# An antibody Fv on a DUF503 domain: a walk through the paratope

The target is a DUF503 domain-containing protein from an unclassified member of the Armatimonadota.

Target sequence: MVIGLCTVELHLLESFSLKDKRRVLQSLMMRIRNRYNVSVTEVDHQNDWTRATVGIACVCTTSRLATQTLNHIINLIEHEPRVMIEDCSVEML

Starting antibody Fv, heavy chain (HC) and light chain (LC), each numbered sequentially from its first residue: VH: QVQLQQSGPEVVKPGASVKMSCKASGYTFNFLKSHWVRQKPGQGLDWIGYINYILEDDDYDEKFKGKATLTSDTSTSTAYMELSSLRSEDTAVYYCARRGLRKPGYEYYFYWGQGTLVTVSS VL: DIVMTQSPDSLAVSLGERVTMNCKSSQSAYDEDTGEYNLAWYQQKPGQSPKLLIYWASTRASGVPDRFSGSGSGTDFTLTISSVQAEDVAVYYCQQDNDYLTFGGGTKLEIK

Computed backbone of the complex, before any changes:
């Protein structure tokens, strides 16, 4: 059993309020939850209009399956036009 | 604008190995996946595999397992491919390709390197 | 695995003619996460790397002439050149991006 933990630093493109940011993030995180069996939430910068740190965790049988799941999720985030990935890190537990 | 610069042509003997590089410049921190593609003379495009820079995760088309080895260096935004036990049928142009961003000023799909010609001759 | 089939293998046409070539995928190119088809068309001239023409099935890449258009959905896609020019002599590839890159076998375009 492996826990894949991914931390994604996001820049919100064209965000003009916390309301704008939260709308984008909740939409993005809901799409991730609907597609993948993972835990996903904003873990830092909650009061910044233009930044977010999102944490993603999956429980998998192997490290390869965990990295494949996280790769798909990162690809989904990359396709979201309203955000840009500034940094990303992964840890297997 | 993203540019992919590949290493220069190689001429090698059968049985040798070659390691080529693909360096990205321009907008570099979004290089999550780098793909490699082979094109033999007069033939089509043949996917080799990918590497994810952050995860150092790679996967290969079945016919390239044991032939190609993909690595990366995130600090230099460079992907590497090593081809081993080269034979004359491995003579080809090898391309790297990376996904672009869906953002102003970027093409969303893929950027391609100029190709690295590998010639295997005795 | 996904199989991409292009037809025809080659075409010979006169300058100014309208050309249509097809690409069929064994699996839908639709990406539910983005609402787009992950289907691209490339032009490749001898000695050059592939040049992107169309992405998301129908979106023309920057700098590509208006005579190039893409259409289709699901598993069936079409590249059209409305009025072929001499510089359009090339091989055209379709490509699907899921976890892998999958290419069609190509359609060679020649001028009679």

Everything reported here, structures and binding outcomes alike, was computed; none of it was measured in an assay.

## LC loop L1 and HC loop H2

The first variant carried LC D33N, in the first light-chain loop. The parent sequence had no dependable predicted pose, so what LC Asp33 touched could not be said. The variant was predicted to be a weaker binder than the parent sequence, which was kept. It had no reliable pose either. Asn is close to Asp in size but carries no charge, so a lost attraction to one of the target's many Arg side chains is possible, though no contact was there to confirm it.

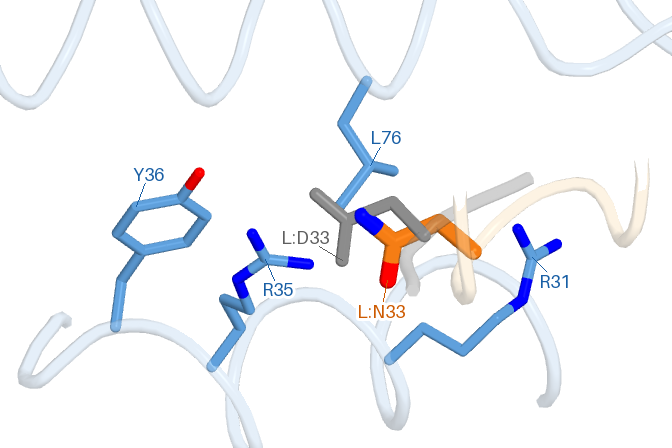
LC D33N near target Arg31, Arg35, Tyr36 and Leu76, with the old side chain in gray, the new one in orange and the target's residues in blue. In every panel, a dashed line is a polar contact in that particular model; only those that persist from model to model count as bonds in the text.

Next came HC D58Q, in the second heavy-chain loop. Again, the parent sequence offered no trustworthy contacts for HC Asp58. Relative to the parent sequence, D58Q was predicted to weaken the association with the target, and it was not carried forward. The new Gln could not be placed with confidence. This substitution also removed a negative charge, but the contacts do not explain the result.

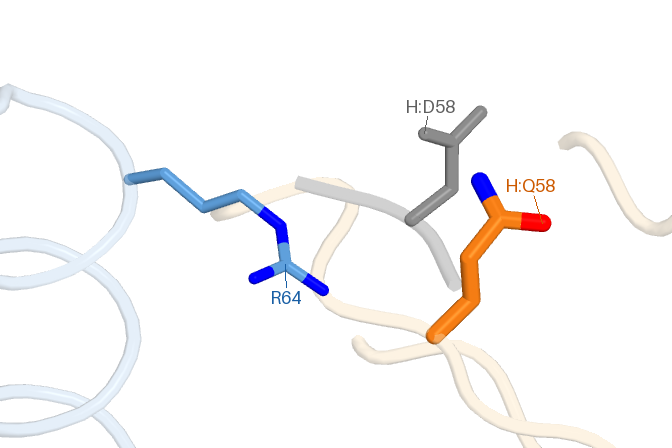
HC D58Q, shown with target Arg64.

## HC loops H1 and H3

HC F31Y changed the first heavy-chain loop. Nothing reliable was known of what HC Phe31 had touched. In silico, F31Y should raise affinity for the target, and the variant became the new parent sequence. A usable pose now appeared, with HC Tyr31 resting against target Ile74 on a helix and Ile85 and Cys88 on a strand. Tyr keeps the aromatic ring of Phe and adds a hydroxyl, which may suit a surface that mixes greasy and polar groups. With no earlier pose to compare, that is only an inference.

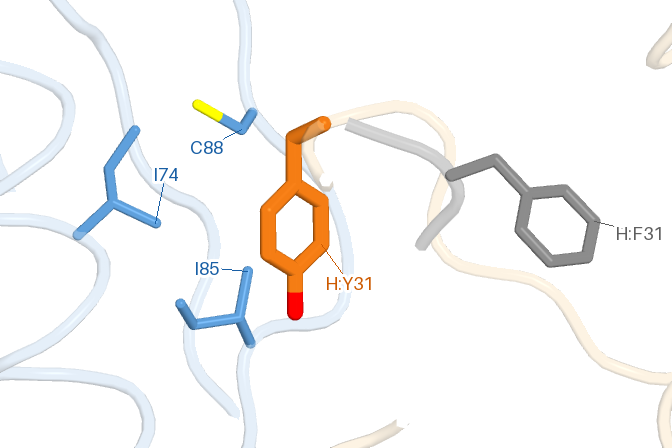
HC F31Y near target Ile74, Ile85 and Cys88, with the old binder laid onto the new pose.

HC G100F fell in the third heavy-chain loop, where HC Gly100 only grazed target Glu78. Target binding was predicted to be diminished in the G100F mutant, and the parent sequence stood. The confident pose was gone. Gly has no side chain, so a bulky ring here may have crowded the loop or cost it flexibility.

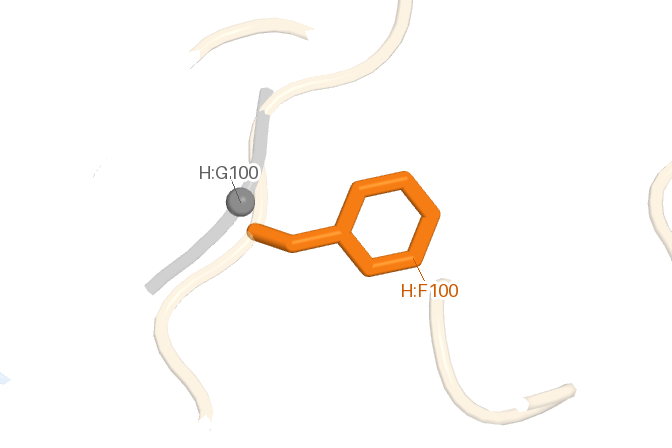
HC G100F, with the variant laid onto the earlier design's pose; no target residue is close enough to be drawn.

## HC loop H2, then all three HC loops

HC D57L returned to H2, where HC Asp57 lay against target Thr67. The variant was predicted to bind more weakly than the parent sequence and was dropped. No reliable contacts remained for the new Leu. Leu has no polar group to offer Thr67, which may be part of the cost.

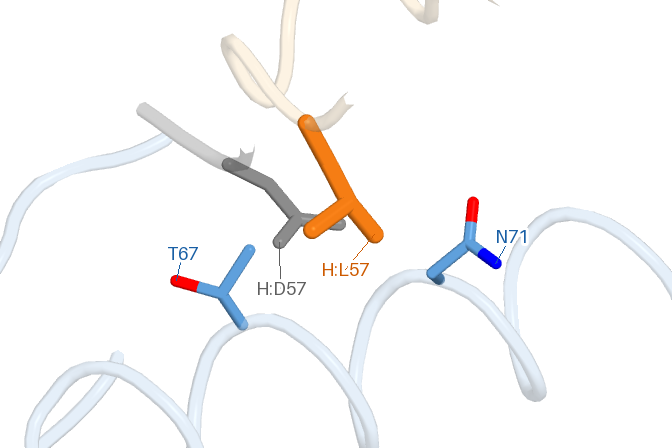
HC D57L beside target Thr67 and Asn71.

One variant then combined three substitutions: HC F29L in H1, HC D57T in H2 and HC L101W in H3. HC Phe29 had no lasting contact with the target, HC Asp57 touched Thr67, and HC Leu101 packed on target Glu78 and Met84. Relative to the parent sequence, the trio was predicted to weaken the association with the target by a large margin, and the parent sequence was retained. No contacts could be read afterward. Trp is much bulkier than Leu and may have fitted poorly, but the three effects cannot be separated.

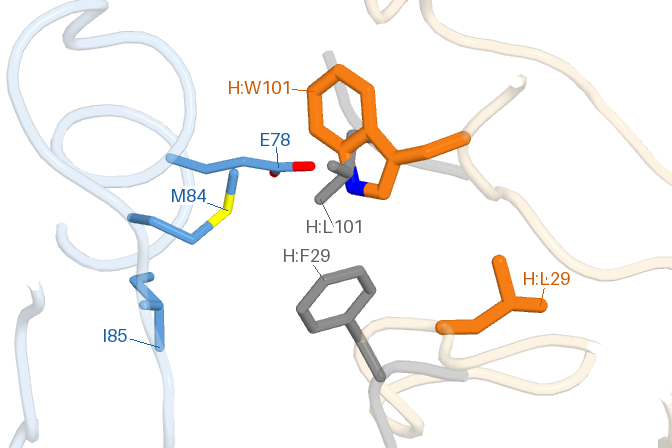
HC L101W and HC F29L near target Glu78, Met84 and Ile85, with the variant laid onto the earlier design's pose.

## Both chains together

Another triple variant joined HC Y31N, HC L101I and LC D33E. HC Tyr31 covered target Ile74, Ile85 and Cys88, and HC Leu101 packed on Glu78 and Met84. LC Asp33 formed a salt bridge with target Arg35, hydrogen-bonded to Tyr36 and touched Leu76. In silico, the combination should lower affinity for the target greatly, so it was set aside. The predicted pose was no longer dependable. Asn lacks the ring that Tyr laid over those hydrophobic residues, a plausible contributor, but no single substitution can be blamed.

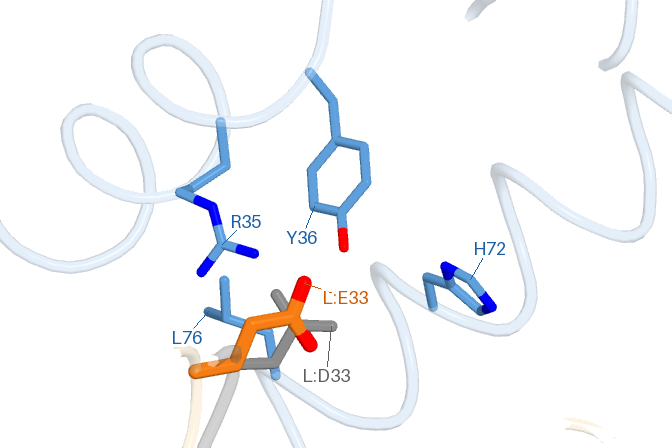
LC D33E near target Arg35, Tyr36, His72 and Leu76, with the variant laid onto the earlier design's pose.

The following variant held HC F29L, HC D59E and LC T34V. HC Phe29 still had no steady partner, HC Asp59 packed on target Arg64 and formed a salt bridge with it, and LC Thr34 lay against target His79. Target binding was predicted to be diminished in this triple mutant, and the parent sequence carried on. None of the three new residues had a contact that could be trusted. Glu keeps the charge of Asp but is longer, and Val loses the hydroxyl of Thr; which change mattered, if any one did, cannot be told.

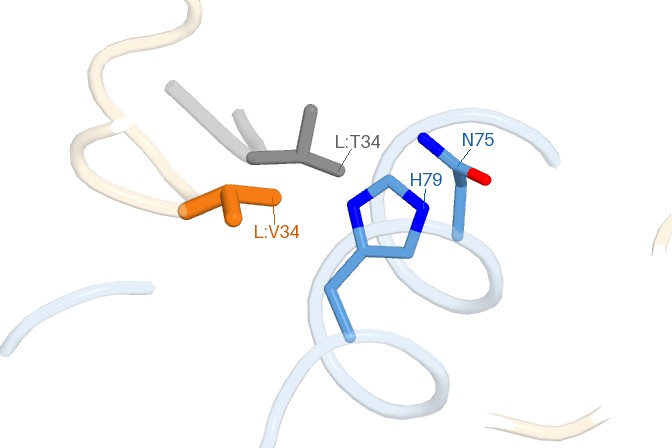
LC T34V, shown with target Asn75 and His79.

## HC loops H3 and H1

HC R99H altered H3 at a residue that hydrogen-bonded to target Asn75 and formed a salt bridge with target Glu78. The variant was predicted to be a weaker binder than the parent sequence, which was kept. No firm contacts could be assigned to the new His. His is shorter than Arg and mostly uncharged at neutral pH, so it was probably a poorer partner for Glu78.

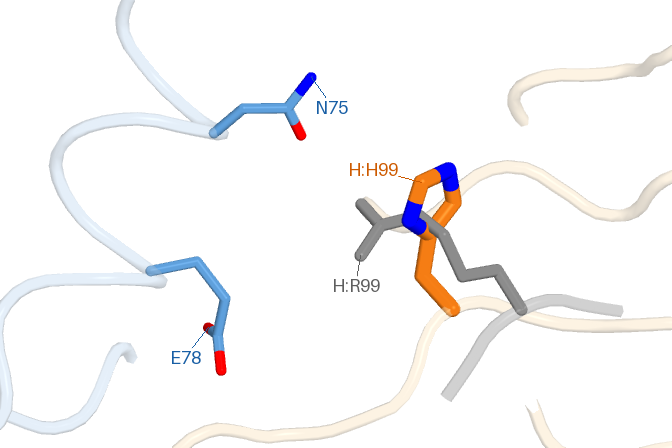
HC R99H beside target Asn75 and Glu78.

HC Y31S tested position 31 alone. HC Tyr31 was still packed on target Ile74, Ile85 and Cys88. Relative to the parent sequence, Y31S was predicted to weaken the association with the target severely, and it went no further. The model lost its reliable placement. Ser is small and has no ring, so the likely loss was the broad aromatic cover over these residues.

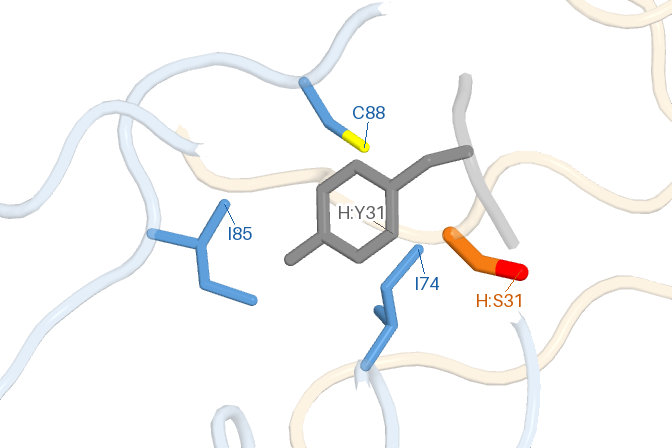
HC Y31S near target Ile74, Ile85 and Cys88, with the variant laid onto the earlier design's pose.

HC Y106D lay near the end of H3, where HC Tyr106 packed on target Met84. In silico, Y106D should lower affinity for the target by a wide margin, and the parent sequence remained. Asp106 had no contact that could be read with confidence. A small, negatively charged side chain is a poor match for the greasy side chain of Met, which may account for the loss.

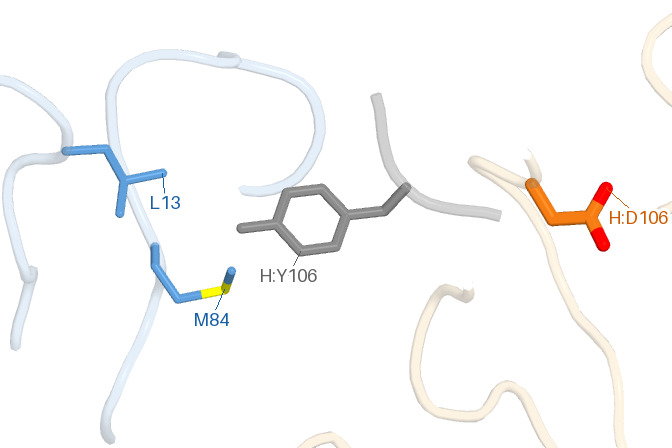
HC Y106D near target Leu13 and Met84, with the variant laid onto the earlier design's pose.

## HC loop H2 along the target's helix

HC D59R reversed the charge at the residue that packed on target Arg64 and formed a salt bridge with it. Target binding was predicted to be diminished in the D59R mutant, which was discarded. No trustworthy pose came with it. Arg facing Arg would be expected to repel, where Asp had attracted.

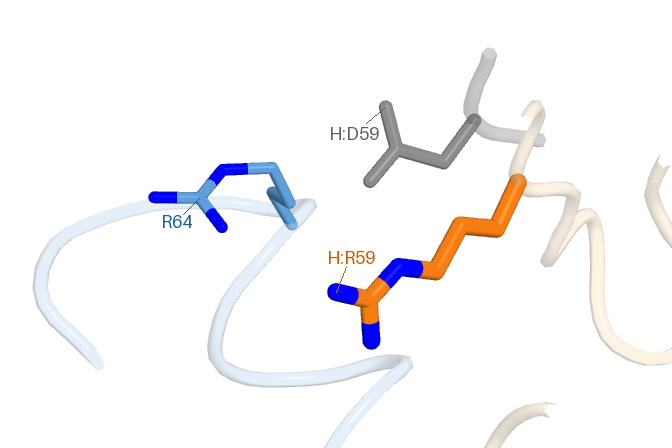
HC D59R, shown with target Arg64.

Three H2 substitutions then came together: HC I54V, HC E56Q and HC D57Y. HC Ile54 had slight contact with target Cys88 and Val90, HC Glu56 made only a marginal touch on Thr67, and HC Asp57 packed on Thr67. The variant was predicted to be a stronger binder than the parent sequence and took its place.

The whole pose shifted. HC Val54 now packed on Cys88, HC Gln56 had no steady partner, and HC Tyr57 spread over Thr67, Gln68 and Asn71. Elsewhere, HC Lys33 gained a hydrogen bond to Asn75, HC Tyr50 gained one to Asn71, and LC Asp33 came to rest on Arg31. In exchange, HC Leu55 lost its packing on Ile74, HC Asp59 its salt bridge with Arg64, and HC Arg99 its hydrogen bond to Asn75. The larger Tyr probably helped by covering more of the helix, but the trio's gain cannot be credited to it alone.

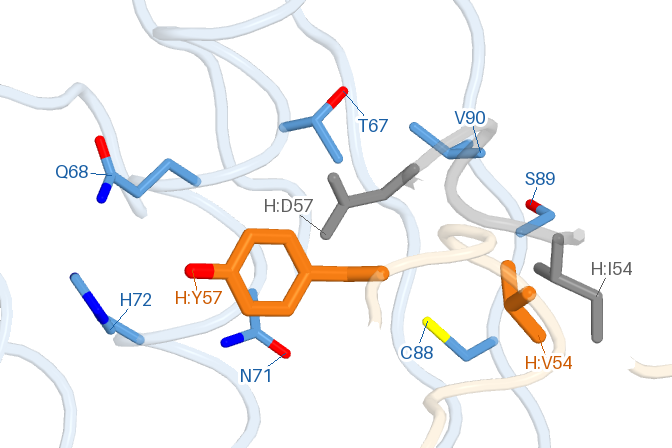
HC D57Y and HC I54V near target Thr67, Gln68, Asn71, His72, Cys88, Ser89 and Val90.

HC Y57R replaced that new Tyr, which packed on target Thr67, Gln68 and Asn71. Relative to the parent sequence, Y57R was predicted to weaken the association with the target strongly, and the Tyr stayed. The variant had no dependable pose. Arg lacks the aromatic ring, and none of the three residues Tyr had covered offers an opposite charge.

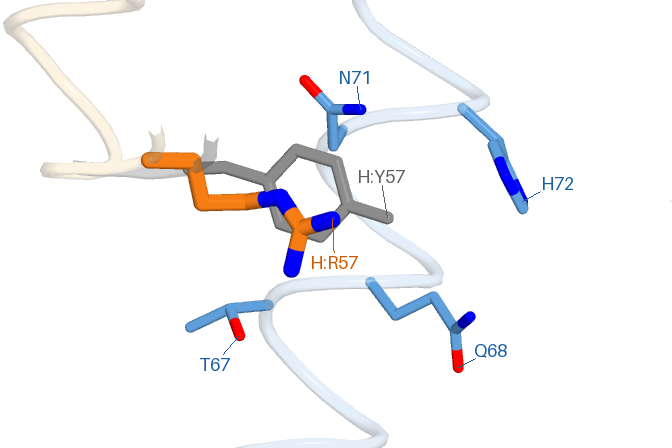
HC Y57R near target Thr67, Gln68, Asn71 and His72.

HC N52R changed an H2 residue that had only a light touch on target Asn71 and Ile74. In silico, N52R should raise affinity for the target substantially, and it was carried forward as the new parent sequence. HC Arg52 hydrogen-bonded to Asn71 and Asn75, packed on Asn71 and Ile74, and formed a salt bridge with Glu78. Around it, HC Asn30 gained a hydrogen bond to the backbone of Cys88, HC Tyr31 gained one to the backbone of Ile85, and HC Leu55 packed on Ile74 again. The long, positively charged side chain probably helped by reaching Glu78 while also meeting polar neighbors.

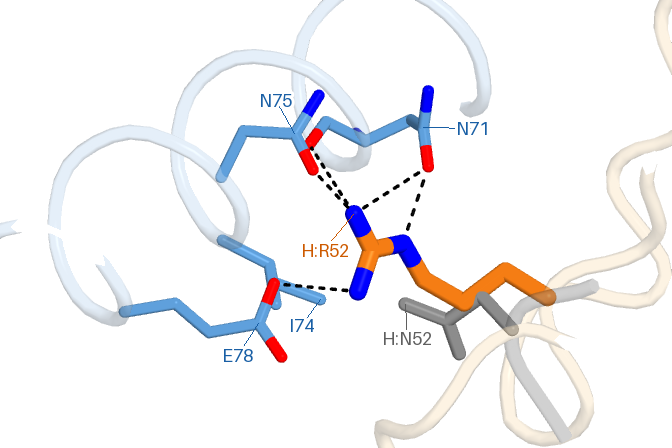
HC N52R near target Asn71, Ile74, Asn75 and Glu78.

## HC loops H2 and H3 on the helix and its edge

The next variant brought together HC Y50F, HC L55A and HC Y106R. HC Tyr50 hydrogen-bonded to target Asn71. HC Leu55 packed on Thr67, Leu70, Asn71, Ile74 and Val90, and HC Tyr106 on Leu13 and Met84. Target binding was predicted to be greatly diminished in this triple mutant, and the parent sequence held.

This time the new contacts could be read. HC Phe50 packed on Asn71 without the hydrogen bond, HC Ala55 kept only faint contact with Thr67 and Val90, and HC Arg106 just reached Pro81. HC Pro104 also lost its packing on Pro81. HC Val54 gained packing on Ser89, and HC Asp59 regained its salt bridge with Arg64, but these did not make up the difference. Lost hydrophobic cover is a likely cause, though the shares of the three substitutions are unknown.

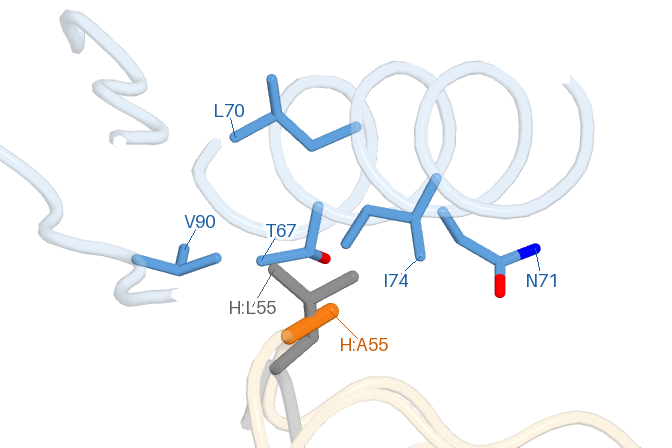
HC L55A near target Thr67, Leu70, Asn71, Ile74 and Val90.

HC Y57L revisited position 57, where HC Tyr57 packed on target Arg64, Thr67, Gln68 and Asn71 and hydrogen-bonded to Gln68. The variant was predicted to be a weaker binder than the parent sequence, so Tyr57 was retained. HC Leu57 still packed on Thr67, Gln68 and Asn71 but lost Arg64 and the hydrogen bond. Away from the substitution, HC Lys103 gave up its packing on Leu13 and its hydrogen bonds to the backbone of Glu78 and Glu80, gaining only packing on Met84. Leu is greasy but has neither a ring nor a polar group, which fits the direct losses.

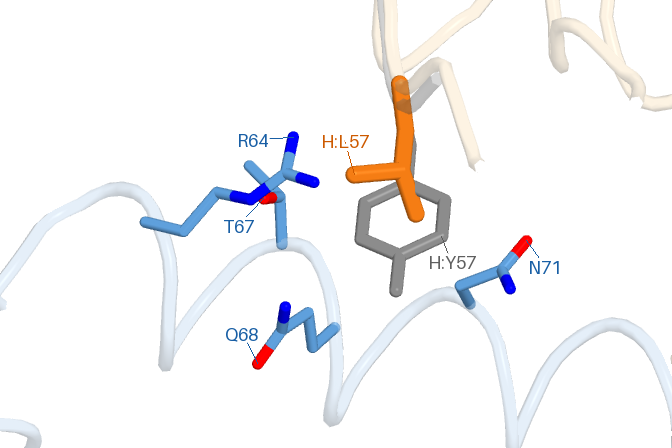
HC Y57L near target Arg64, Thr67, Gln68 and Asn71.

## LC loop L1 at the helix end

LC T34I changed a light-chain residue in glancing contact with target His79. Relative to the parent sequence, T34I was predicted to leave the association with the target essentially unaltered, and the parent sequence was kept. LC Ile34 touched His79 just as lightly. So slight a contact leaves little for a change of side chain to affect.

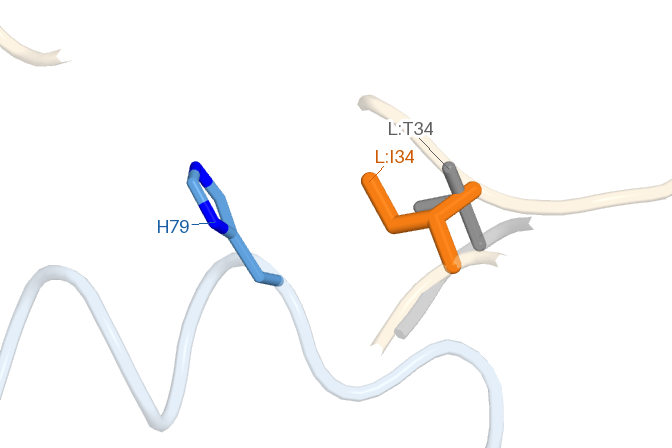
LC T34I, shown with target His79.

## The final binder

The best design overall was the parent sequence that came out of N52R. It differed from the start by HC F31Y, N52R, I54V, E56Q and D57Y, and was predicted to bind far more strongly than the starting Fv.

Final sequence: VH: QVQLQQSGPEVVKPGASVKMSCKASGYTFNYLKSHWVRQKPGQGLDWIGYIRYVLQYDDYDEKFKGKATLTSDTSTSTAYMELSSLRSEDTAVYYCARRGLRKPGYEYYFYWGQGTLVTVSS VL: DIVMTQSPDSLAVSLGERVTMNCKSSQSAYDEDTGEYNLAWYQQKPGQSPKLLIYWASTRASGVPDRFSGSGSGTDFTLTISSVQAEDVAVYYCQQDNDYLTFGGGTKLEIK

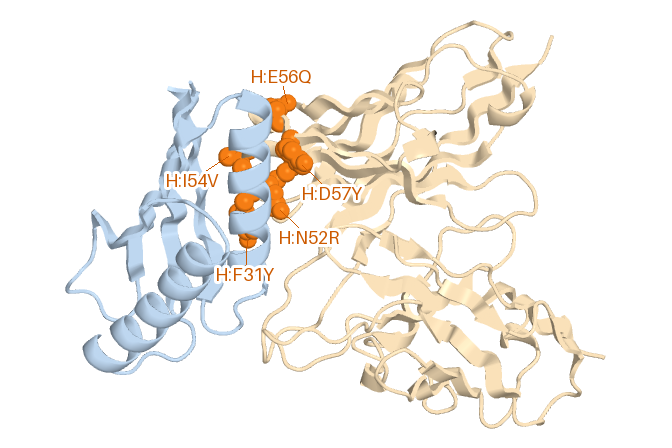
The whole final complex, with the target in pale blue, the binder in pale orange and the side chains that differ from the start as orange spheres.

## What this target wants from a binder

The predictions favored a heavy chain that lays H2 along the target helix from Arg64 to Glu78, while H1 and H3 reach the neighboring strand and loops.

At HC position 31, they favored Tyr over Phe, and clearly over Ser. At position 52, a long, positive Arg suited Asn71, Asn75 and Glu78 far better than Asn. At position 57, Tyr outdid both Leu and Arg, which argues for a side chain with both a ring and a polar group. HC Tyr50 and Leu55 appeared to support this surface, but they were changed only in company, so their own worth remains uncertain.

In H3, an aromatic residue at 106 suited Leu13 and Met84, and Asp there was strongly disfavored. Arg was favored over His at 99, and Gly over Phe at 100. HC Arg102, Lys103 and Pro104 also made contacts in the final model, but were never varied.

Acidic residues suited the target's Arg side chains. In the final model, HC Asp58 paired with Arg64 and LC Asp33 with Arg31, and neutralizing either one had been unfavorable in the starting design. Arg at HC position 59, close to Arg64, was also disfavored. LC position 34 seemed tolerant, at least of Ile.

The predictions therefore advise against small or charged replacements for the key Tyr residues, added positive charge beside Arg64, and bulk at HC Gly100.